# Pairing a minibinder with a strand edge of VapC

This site on the bacterial ribonuclease VapC sets a strand edge beside a helix where greasy and charged side chains sit close together. A binder has to replace the hydrogen bonds those backbone groups make with water, and cover the nonpolar surface without stranding a charge. All structures and binding effects here are computed, and none has been tested at the bench.

The target sequence: MIAYLDTSVLLRLVLREPGALEDLRSSEALVSSELLAVESLRTIDRLRLHGALSPEEAASRRATVTEWLEAVDLVLLQSPILARASEPLPTPLGTLDALHLATALVWRDRIRQTIVMATHDGGLALAARSFGPTEPIRIRFESGSRSSISRPQGASSTGTANSAATSSRLRRLR

The starting 65-residue minibinder: MRDLLARGNRYFIIRNDEGSIRVRGTPSFLLRLYRRLFPKDPERAFLFLYQYLFRRDRPPEVDLD

Predicted structure:
């Protein structure tokens, strides 16, 4: 199995959250965008700044991210990926999620292999399934209940961002 | 840590008739890709991986078409 993982998947593994996809280590290949590094490290730093991680814990989690990044094939951002991420989508999707989706689709088209997109983000999972009528991508989606710390919300516009979820929601970090 | 894969921005170019992508690839990916393309020439797969890991003046390319 070749799995594309986004930052939500990596962070749940790094932070040892319930519902982490631990079996991804046994995949034939792991692929992601080079955005994975900056997104994950920025989130760990924000967790440190908010007091959710001590400086020592943050350093340990950064080391774990680095270990994962050495095991993941990272697709560089190039104009074809940026152009693909700019194409209209059938459902709303933030810019960073659109870059992940575009990266997965371009990877599949260039490598000509079936892939599974792994994400804990419902918007990304929906977009990946409903994307374009001719190029479906298999989805491995683990909608943690409200599990894990990773449940940020667009509280300002639609609901309440609660105190707990300071983890990786790309919209908030941008 | 002095990891050979941590030598900066090294990447691998994969090309077909739709275009190319640049990948900072793991050794296992590169080996699997080359074995798929050259199933009867495992030495070529190994030499390509060696070039990617140890001797890089420019990125290696694989043309799938």
């Amino acid at each position: 199995m070749i799995a594309y993982l986004d930052t939500s998947v990596l962070l749940r593994l790094v932070l040892r959250e319930p519902g982490a996809l631990e079996d991804l280590r046994s995949s034939e290949a792991l692929v992601s965008s080079e955005l994975l590094a900056v997104e994950s490290l920025r989130t760990i730093d924000r967790l440190r700044l908010h007091g959710a991680l001590s400086p020592e814990e943050a350093a340990s989690r950064r080391a774990t991210v680095t270990e994962w990044l050495e095991a993941v094939d990272l697709v560089l951002l190039q104009s074809p990926i940026l152009a693909r991420a700019s194409e209209p989508l059938p459902t709303p999707l933030g810019t960073l999620d659109a870059l992940h989706l575009a990266t997965a689709l371009v990877w599949r088209d260039r490598i000509r292999q079936t892939i599974v997109m792994a994400t804990h983000d419902g918007g990304l999972a929906l977009a990946a399934r409903s994307f374009g009528p001719t190029e479906p991508i298999r989805i491995r989606f683990e909608s943690g209940s409200r599990s894990s710390i990773s449940r940020p919300q667009g509280a300002s516009s639609t609901g309440t961002a609660n105190s707990a979820a300071t983890s990786s929601r790309l919209r908030r970090l941008r | 840590m002095r990891d050979l894969l941590a030598r900066g921005n090294r990447y691998f170019i994969i090309r077909n008739d739709e275009g190319s992508i640049r990948v900072r690839g793991t050794p296992s990916f590169l080996l699997r890709l080359y074995r798929r393309l050259f199933p009867k020439d495992p030495e070529r797969a190994f030499l390509f991986l060696y070039q990617y890991l140890f001797r890089r003046d420019r990125p290696p390319e694989v043309d799938l078409d």

In the starting model, the binder's second strand pairs with target L74 and L76, while a loop and the tail reach toward target R110 and R112. Every swap is in the binder, and each variant is compared with the parent sequence, the best design up to that point.

## The loop and the tryptophan patch

E18S leaves the modelled interface essentially unchanged. The loop glutamate forms a salt bridge and a backbone hydrogen bond with target R110, but also lies near the like charge of target D109. Serine only grazes R110 and R112, so the lost attraction and relieved repulsion may cancel. The parent sequence stays.

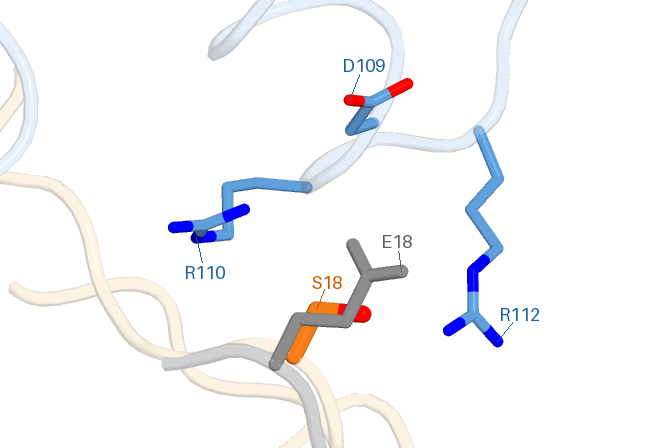
E18S beside target D109, R110 and R112, with the old side chain gray, the new one orange and target residues blue. These views use one predicted model apiece and draw its polar contacts as dashes; only those that persist from model to model count as bonds in the text.

With T26H/F29H, the modelled interface deteriorates sharply. Loop residue T26 hydrogen-bonds to target D73 and rests against A71 and V72, while F29, on the binder's second helix, covers target D73 and W107. The variant cannot be placed reliably. Histidine is bulkier than threonine and more polar than phenylalanine, so either swap could be responsible.

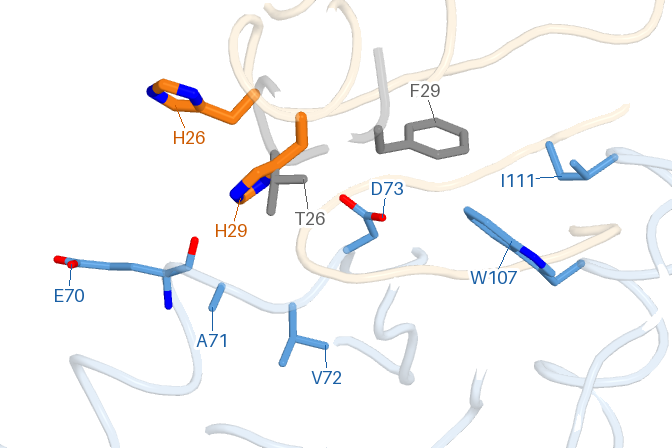
T26H/F29H overlaid on the parent's pose, near target A71, V72, D73 and W107.

I21R also brings a large deterioration. From the second strand, isoleucine lies against target W107 and R110. No dependable pose emerges for arginine, which would plausibly force a positive charge into a greasy contact beside another arginine.

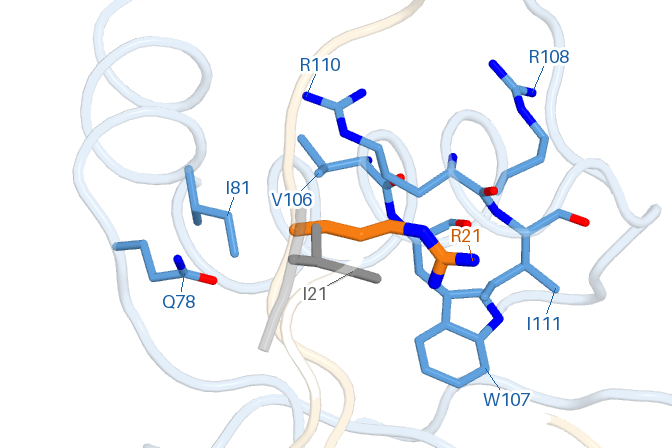
I21R overlaid on the parent's pose, among target V106, W107, R110 and I111.

V23L/F29M makes the modelled interface much worse. Strand residue V23 and F29 both touch target W107, and the variant's docking is uncertain. Both replacements are nonpolar, which suggests that shape matters as well, though their effects cannot be separated.

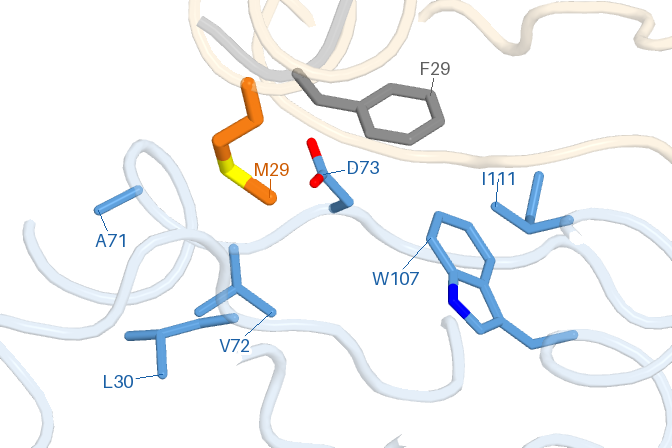
F29M from V23L/F29M, overlaid on the parent's pose near target D73, W107 and I111.

## The paired strand and the neighbouring helix

For E18D/R24Q, the deterioration is again severe, with no trustworthy pose. Binder R24 pairs backbone to backbone with target L74 and lays its side chain over L76. Glutamine shortens that side chain and removes its charge, while aspartate shortens the loop's reach toward target R110. Either might matter.

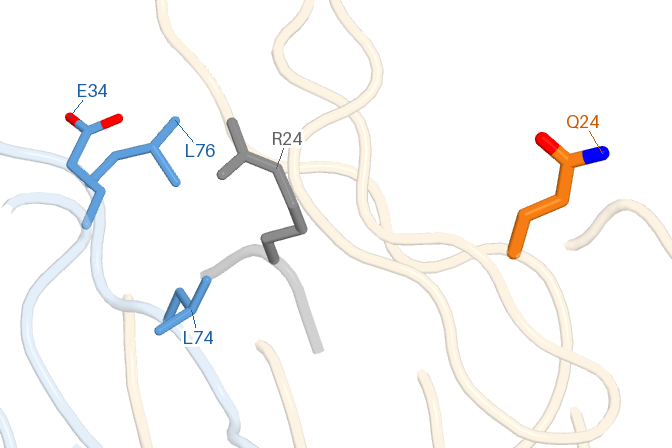
R24Q from E18D/R24Q, overlaid on the parent's pose near target E34, L74 and L76.

The modelled interface deteriorates heavily with E18D/R22V too. Binder R22 pairs with the backbone of target L76, hydrogen-bonds to Q78 through its main chain, and leans against both. Valine could in principle keep those bonds, yet the model finds no secure placement. With E18D present, the blame remains unassigned.

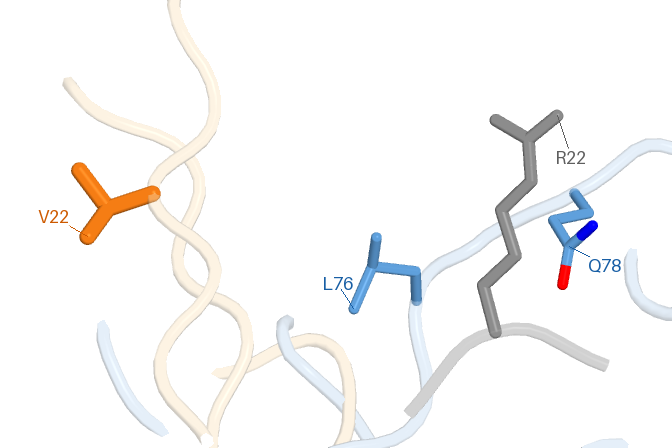
R22V from E18D/R22V, overlaid on the parent's pose beside target L76 and Q78.

R24H alone causes a steep deterioration. The pose is unreliable, so histidine's contacts are unknown. Since the bond to target L74 uses backbone atoms, I infer that arginine's side chain also contributes, perhaps by draping over target L76 as a short ring cannot.

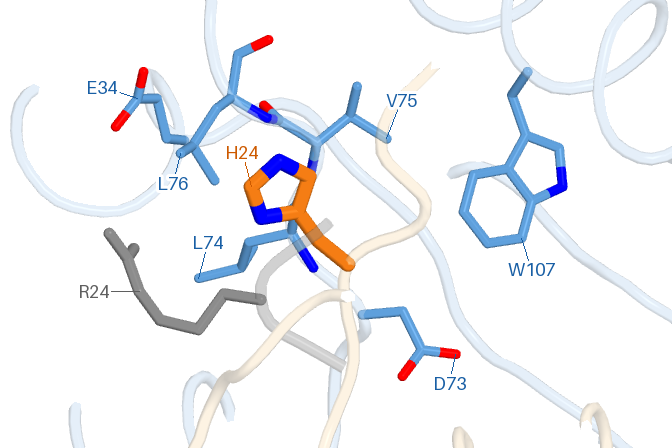
R24H overlaid on the parent's pose, near target E34, L74 and L76.

Under F29Y the modelled interface deteriorates, though less drastically. Tyrosine adds just a hydroxyl to the ring that meets target D73 and W107, yet the placement becomes doubtful. There may be little room, or no good partner, for that polar tip.

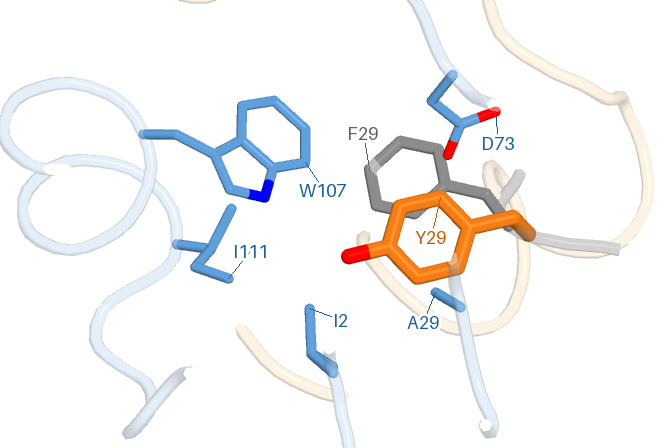
F29Y among target I2, A29, D73, W107 and I111.

R22K/F29K likewise yields a poorer modelled interface and an uncertain pose. Lysine preserves the charge beside target L76 and Q78 at position 22, but replaces an aromatic contact with target W107 at position 29. The latter looks more disruptive chemically, although this pair cannot show it.

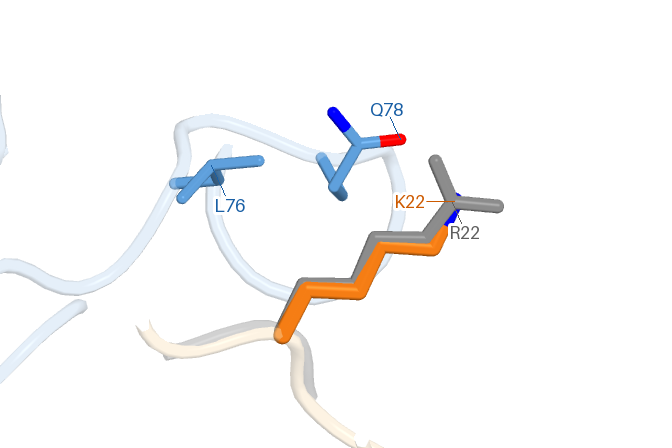
R22K from R22K/F29K, beside target L76 and Q78.

With R22T, the modelled interface deteriorates greatly, and the binder has no convincing position. Threonine, like the valine tried here earlier, branches right next to the backbone. That bulk might hinder the strand's approach to target L76 and Q78.

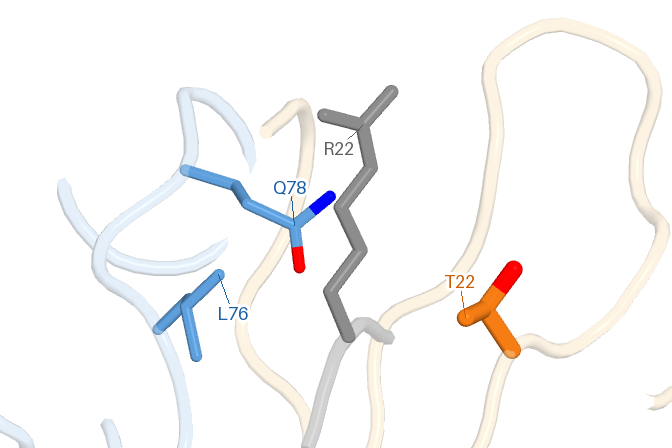
R22T overlaid on the parent's pose, next to target L76 and Q78.

## The faces of the hairpin

Y11E/S20E improves the modelled interface. On the first strand, E11 touches target L76 as tyrosine did. On the second, E20 brushes target R110, where serine brushed both Q78 and R110.

Elsewhere, binder N9 gains a hydrogen bond to the backbone of target E70, G19 gains one to R110, and V23 reaches V75. Binder T26 loses its side-chain bond to target D73 and its contact with A71, and F29 leaves D73. Added negative charge may suit the nearby target arginines, but neither glutamate makes a salt bridge and neither is tested alone. Both swaps enter the parent sequence.

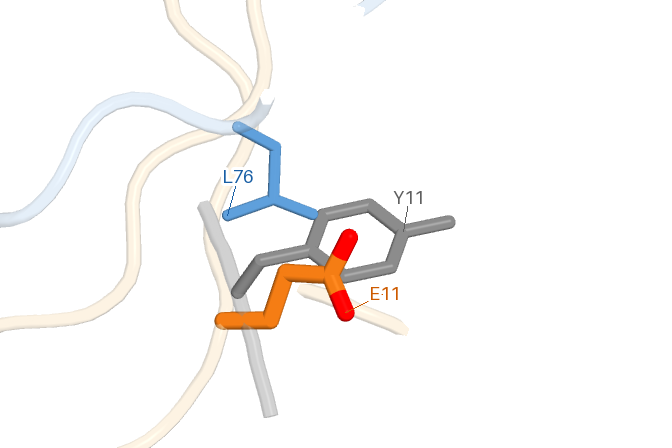
Y11E from Y11E/S20E, beside target L76.

I21D/R36H produces a major deterioration, without a credible pose. Aspartate puts a charge where isoleucine meets target W107 and R110, and histidine replaces a helix arginine that now forms a salt bridge with target E28. Together with I21R, this fits a need for a nonpolar residue at 21, though R36H may contribute.

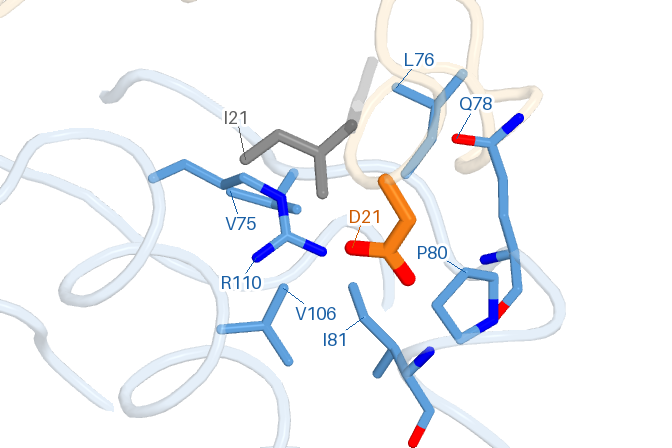
I21D from I21D/R36H, overlaid on the parent's pose near target V75, V106 and R110.

The modelled interface improves with I14V/R22A. On the first strand, I14 only skims target W107 and R110, whereas valine settles against W107. Alanine at 22 gives up the side-chain contact with target Q78 but keeps the backbone bonds to L76 and Q78, and still touches L76. Binder L64 also regains contact with target I111.

Arginine is therefore dispensable at 22, at least alongside V14, and unbranched alanine fits the idea that threonine and valine crowd the strand. The credit cannot be divided, and both swaps carry forward.

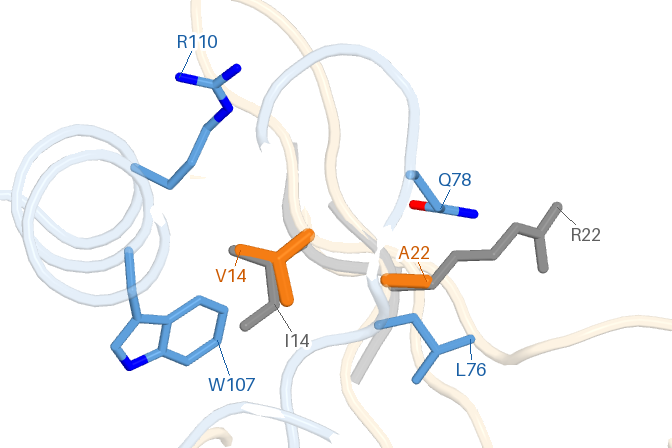
I14V/R22A with target L76, Q78, W107 and R110.

## The tail and the flanks

R7Q/L64Y makes the modelled interface deteriorate markedly. R7, on the first helix, has only a glancing contact with target E70, and glutamine has no lasting one. In the tail, tyrosine keeps leucine's contact with target I111 and adds hydrogen bonds to the backbone of R110 and I111.

Binder V14 and I21 also reach target I111, and E20 bonds to R110. However, binder N16 loses its bond to target D109 and its contact with R110, and G19 loses its bond to R110. Tyrosine may be displacing the loop, although R7Q cannot be cleared.

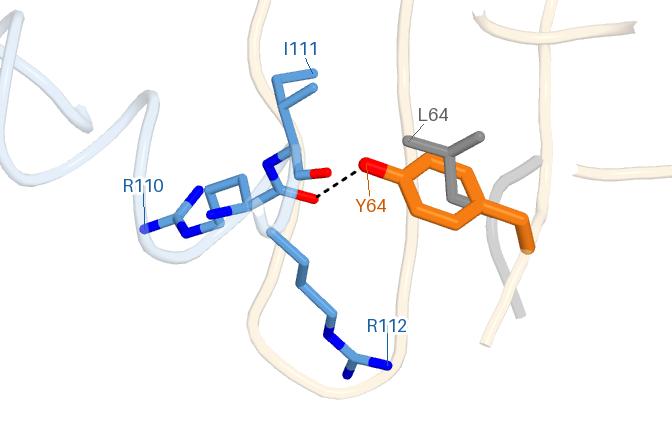
L64Y from R7Q/L64Y, against target R110, I111 and R112.

A large deterioration follows E18K, and the pose is unresolved. Reversing the charge removes the salt bridge to target R110. Since serine was tolerated in the starting design, repulsion from target R110 and R112 is the likelier explanation, despite the nearby D109.

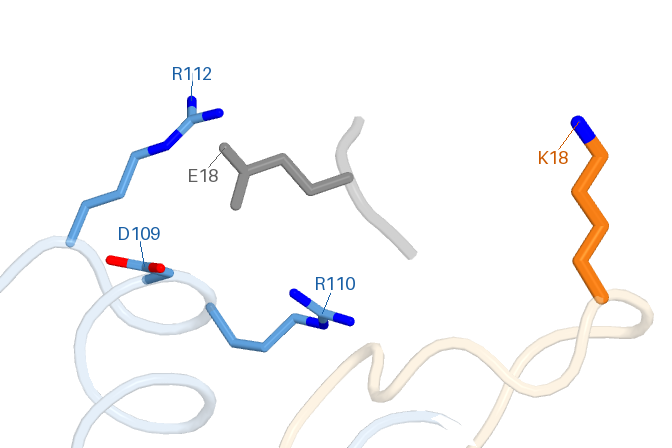
E18K overlaid on the parent's pose, near target D109, R110 and R112.

With L4H/V23Y, the modelled interface deteriorates badly and cannot be positioned with confidence. L4, on the first helix, has no persistent target contact, whereas V23 nestles among target D73, L74, V75 and W107. Tyrosine is probably too big there, as leucine may have been, but L4H could also disturb the binder's fold.

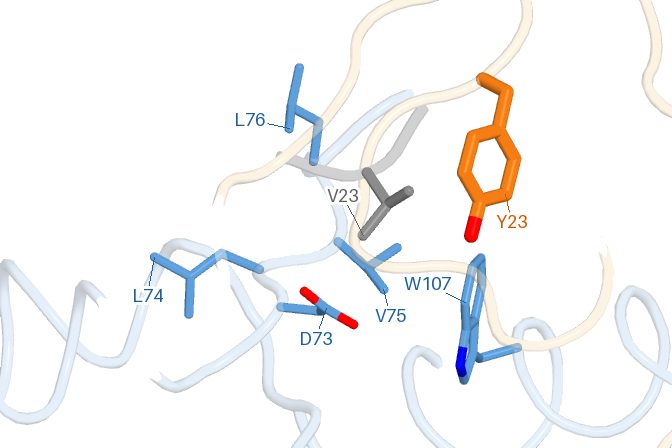
V23Y from L4H/V23Y, overlaid on the parent's pose near target D73, L74, V75 and W107.

P60V improves the modelled interface and is kept. Neither residue makes steady contact with the target from this third-strand position. Binder V14 gains target I111, and I21 gains V75 and V106, while G19 loses its bond to target R110 and F29 leaves target I2 and A29. The contacts offer no direct explanation, though valine suits a strand better than proline and may steady the binder's sheet.

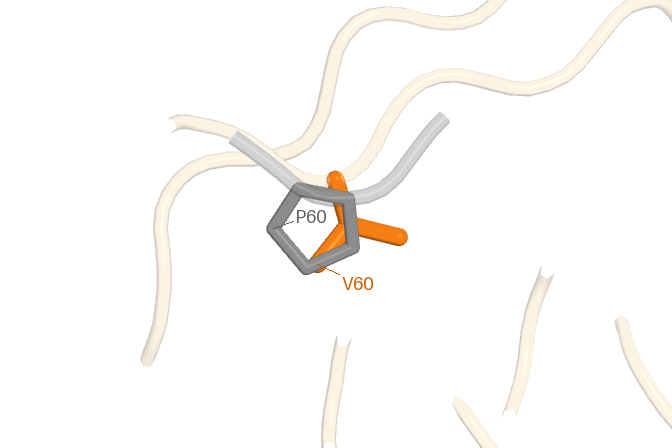
P60V, with no target residue close enough to be drawn.

## What this site asks of a binder

The best design carries Y11E/I14V/S20E/R22A/P60V, and its modelled interface is confidently placed and greatly improved over the start.

Its sequence: MRDLLARGNREFIVRNDEGEIAVRGTPSFLLRLYRRLFPKDPERAFLFLYQYLFRRDRPVEVDLD

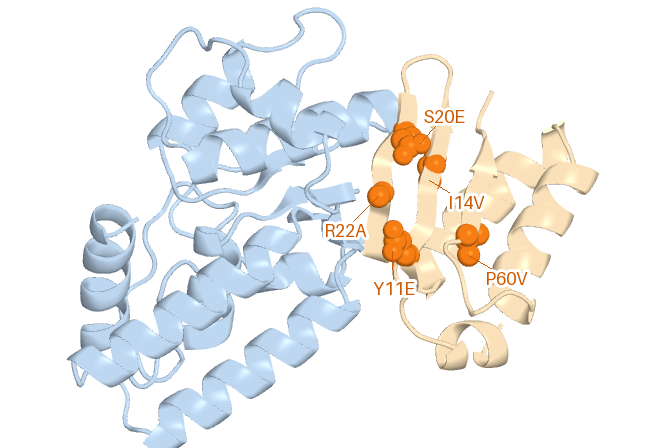
The final complex, with the target pale blue, the binder pale orange and side chains that differ from the start as orange spheres.

The predictions favor a strand whose positions 22 and 24 pair with the backbone of target L76 and L74, with alanine at 22, in the company of V14, and arginine at 24. They favor closely fitted nonpolar side chains around target W107 and I111: isoleucine at 21, valine at 14 and 23, and phenylalanine at 29. At the rim, binder T26 hydrogen-bonds to target D73, N16 bonds to the backbone of D109 and R110, and D17 and D65 form salt bridges with R112.

The same predictions argue against charge at 21, lysine at 18, threonine at 22, histidine at 24 and tyrosine at 29. Extra bulk at 23 or 64 is also suspect, though only paired swaps test it. Added hydrogen bonds do not guarantee a better modelled interface, and a position away from the target, such as 60, can still improve it.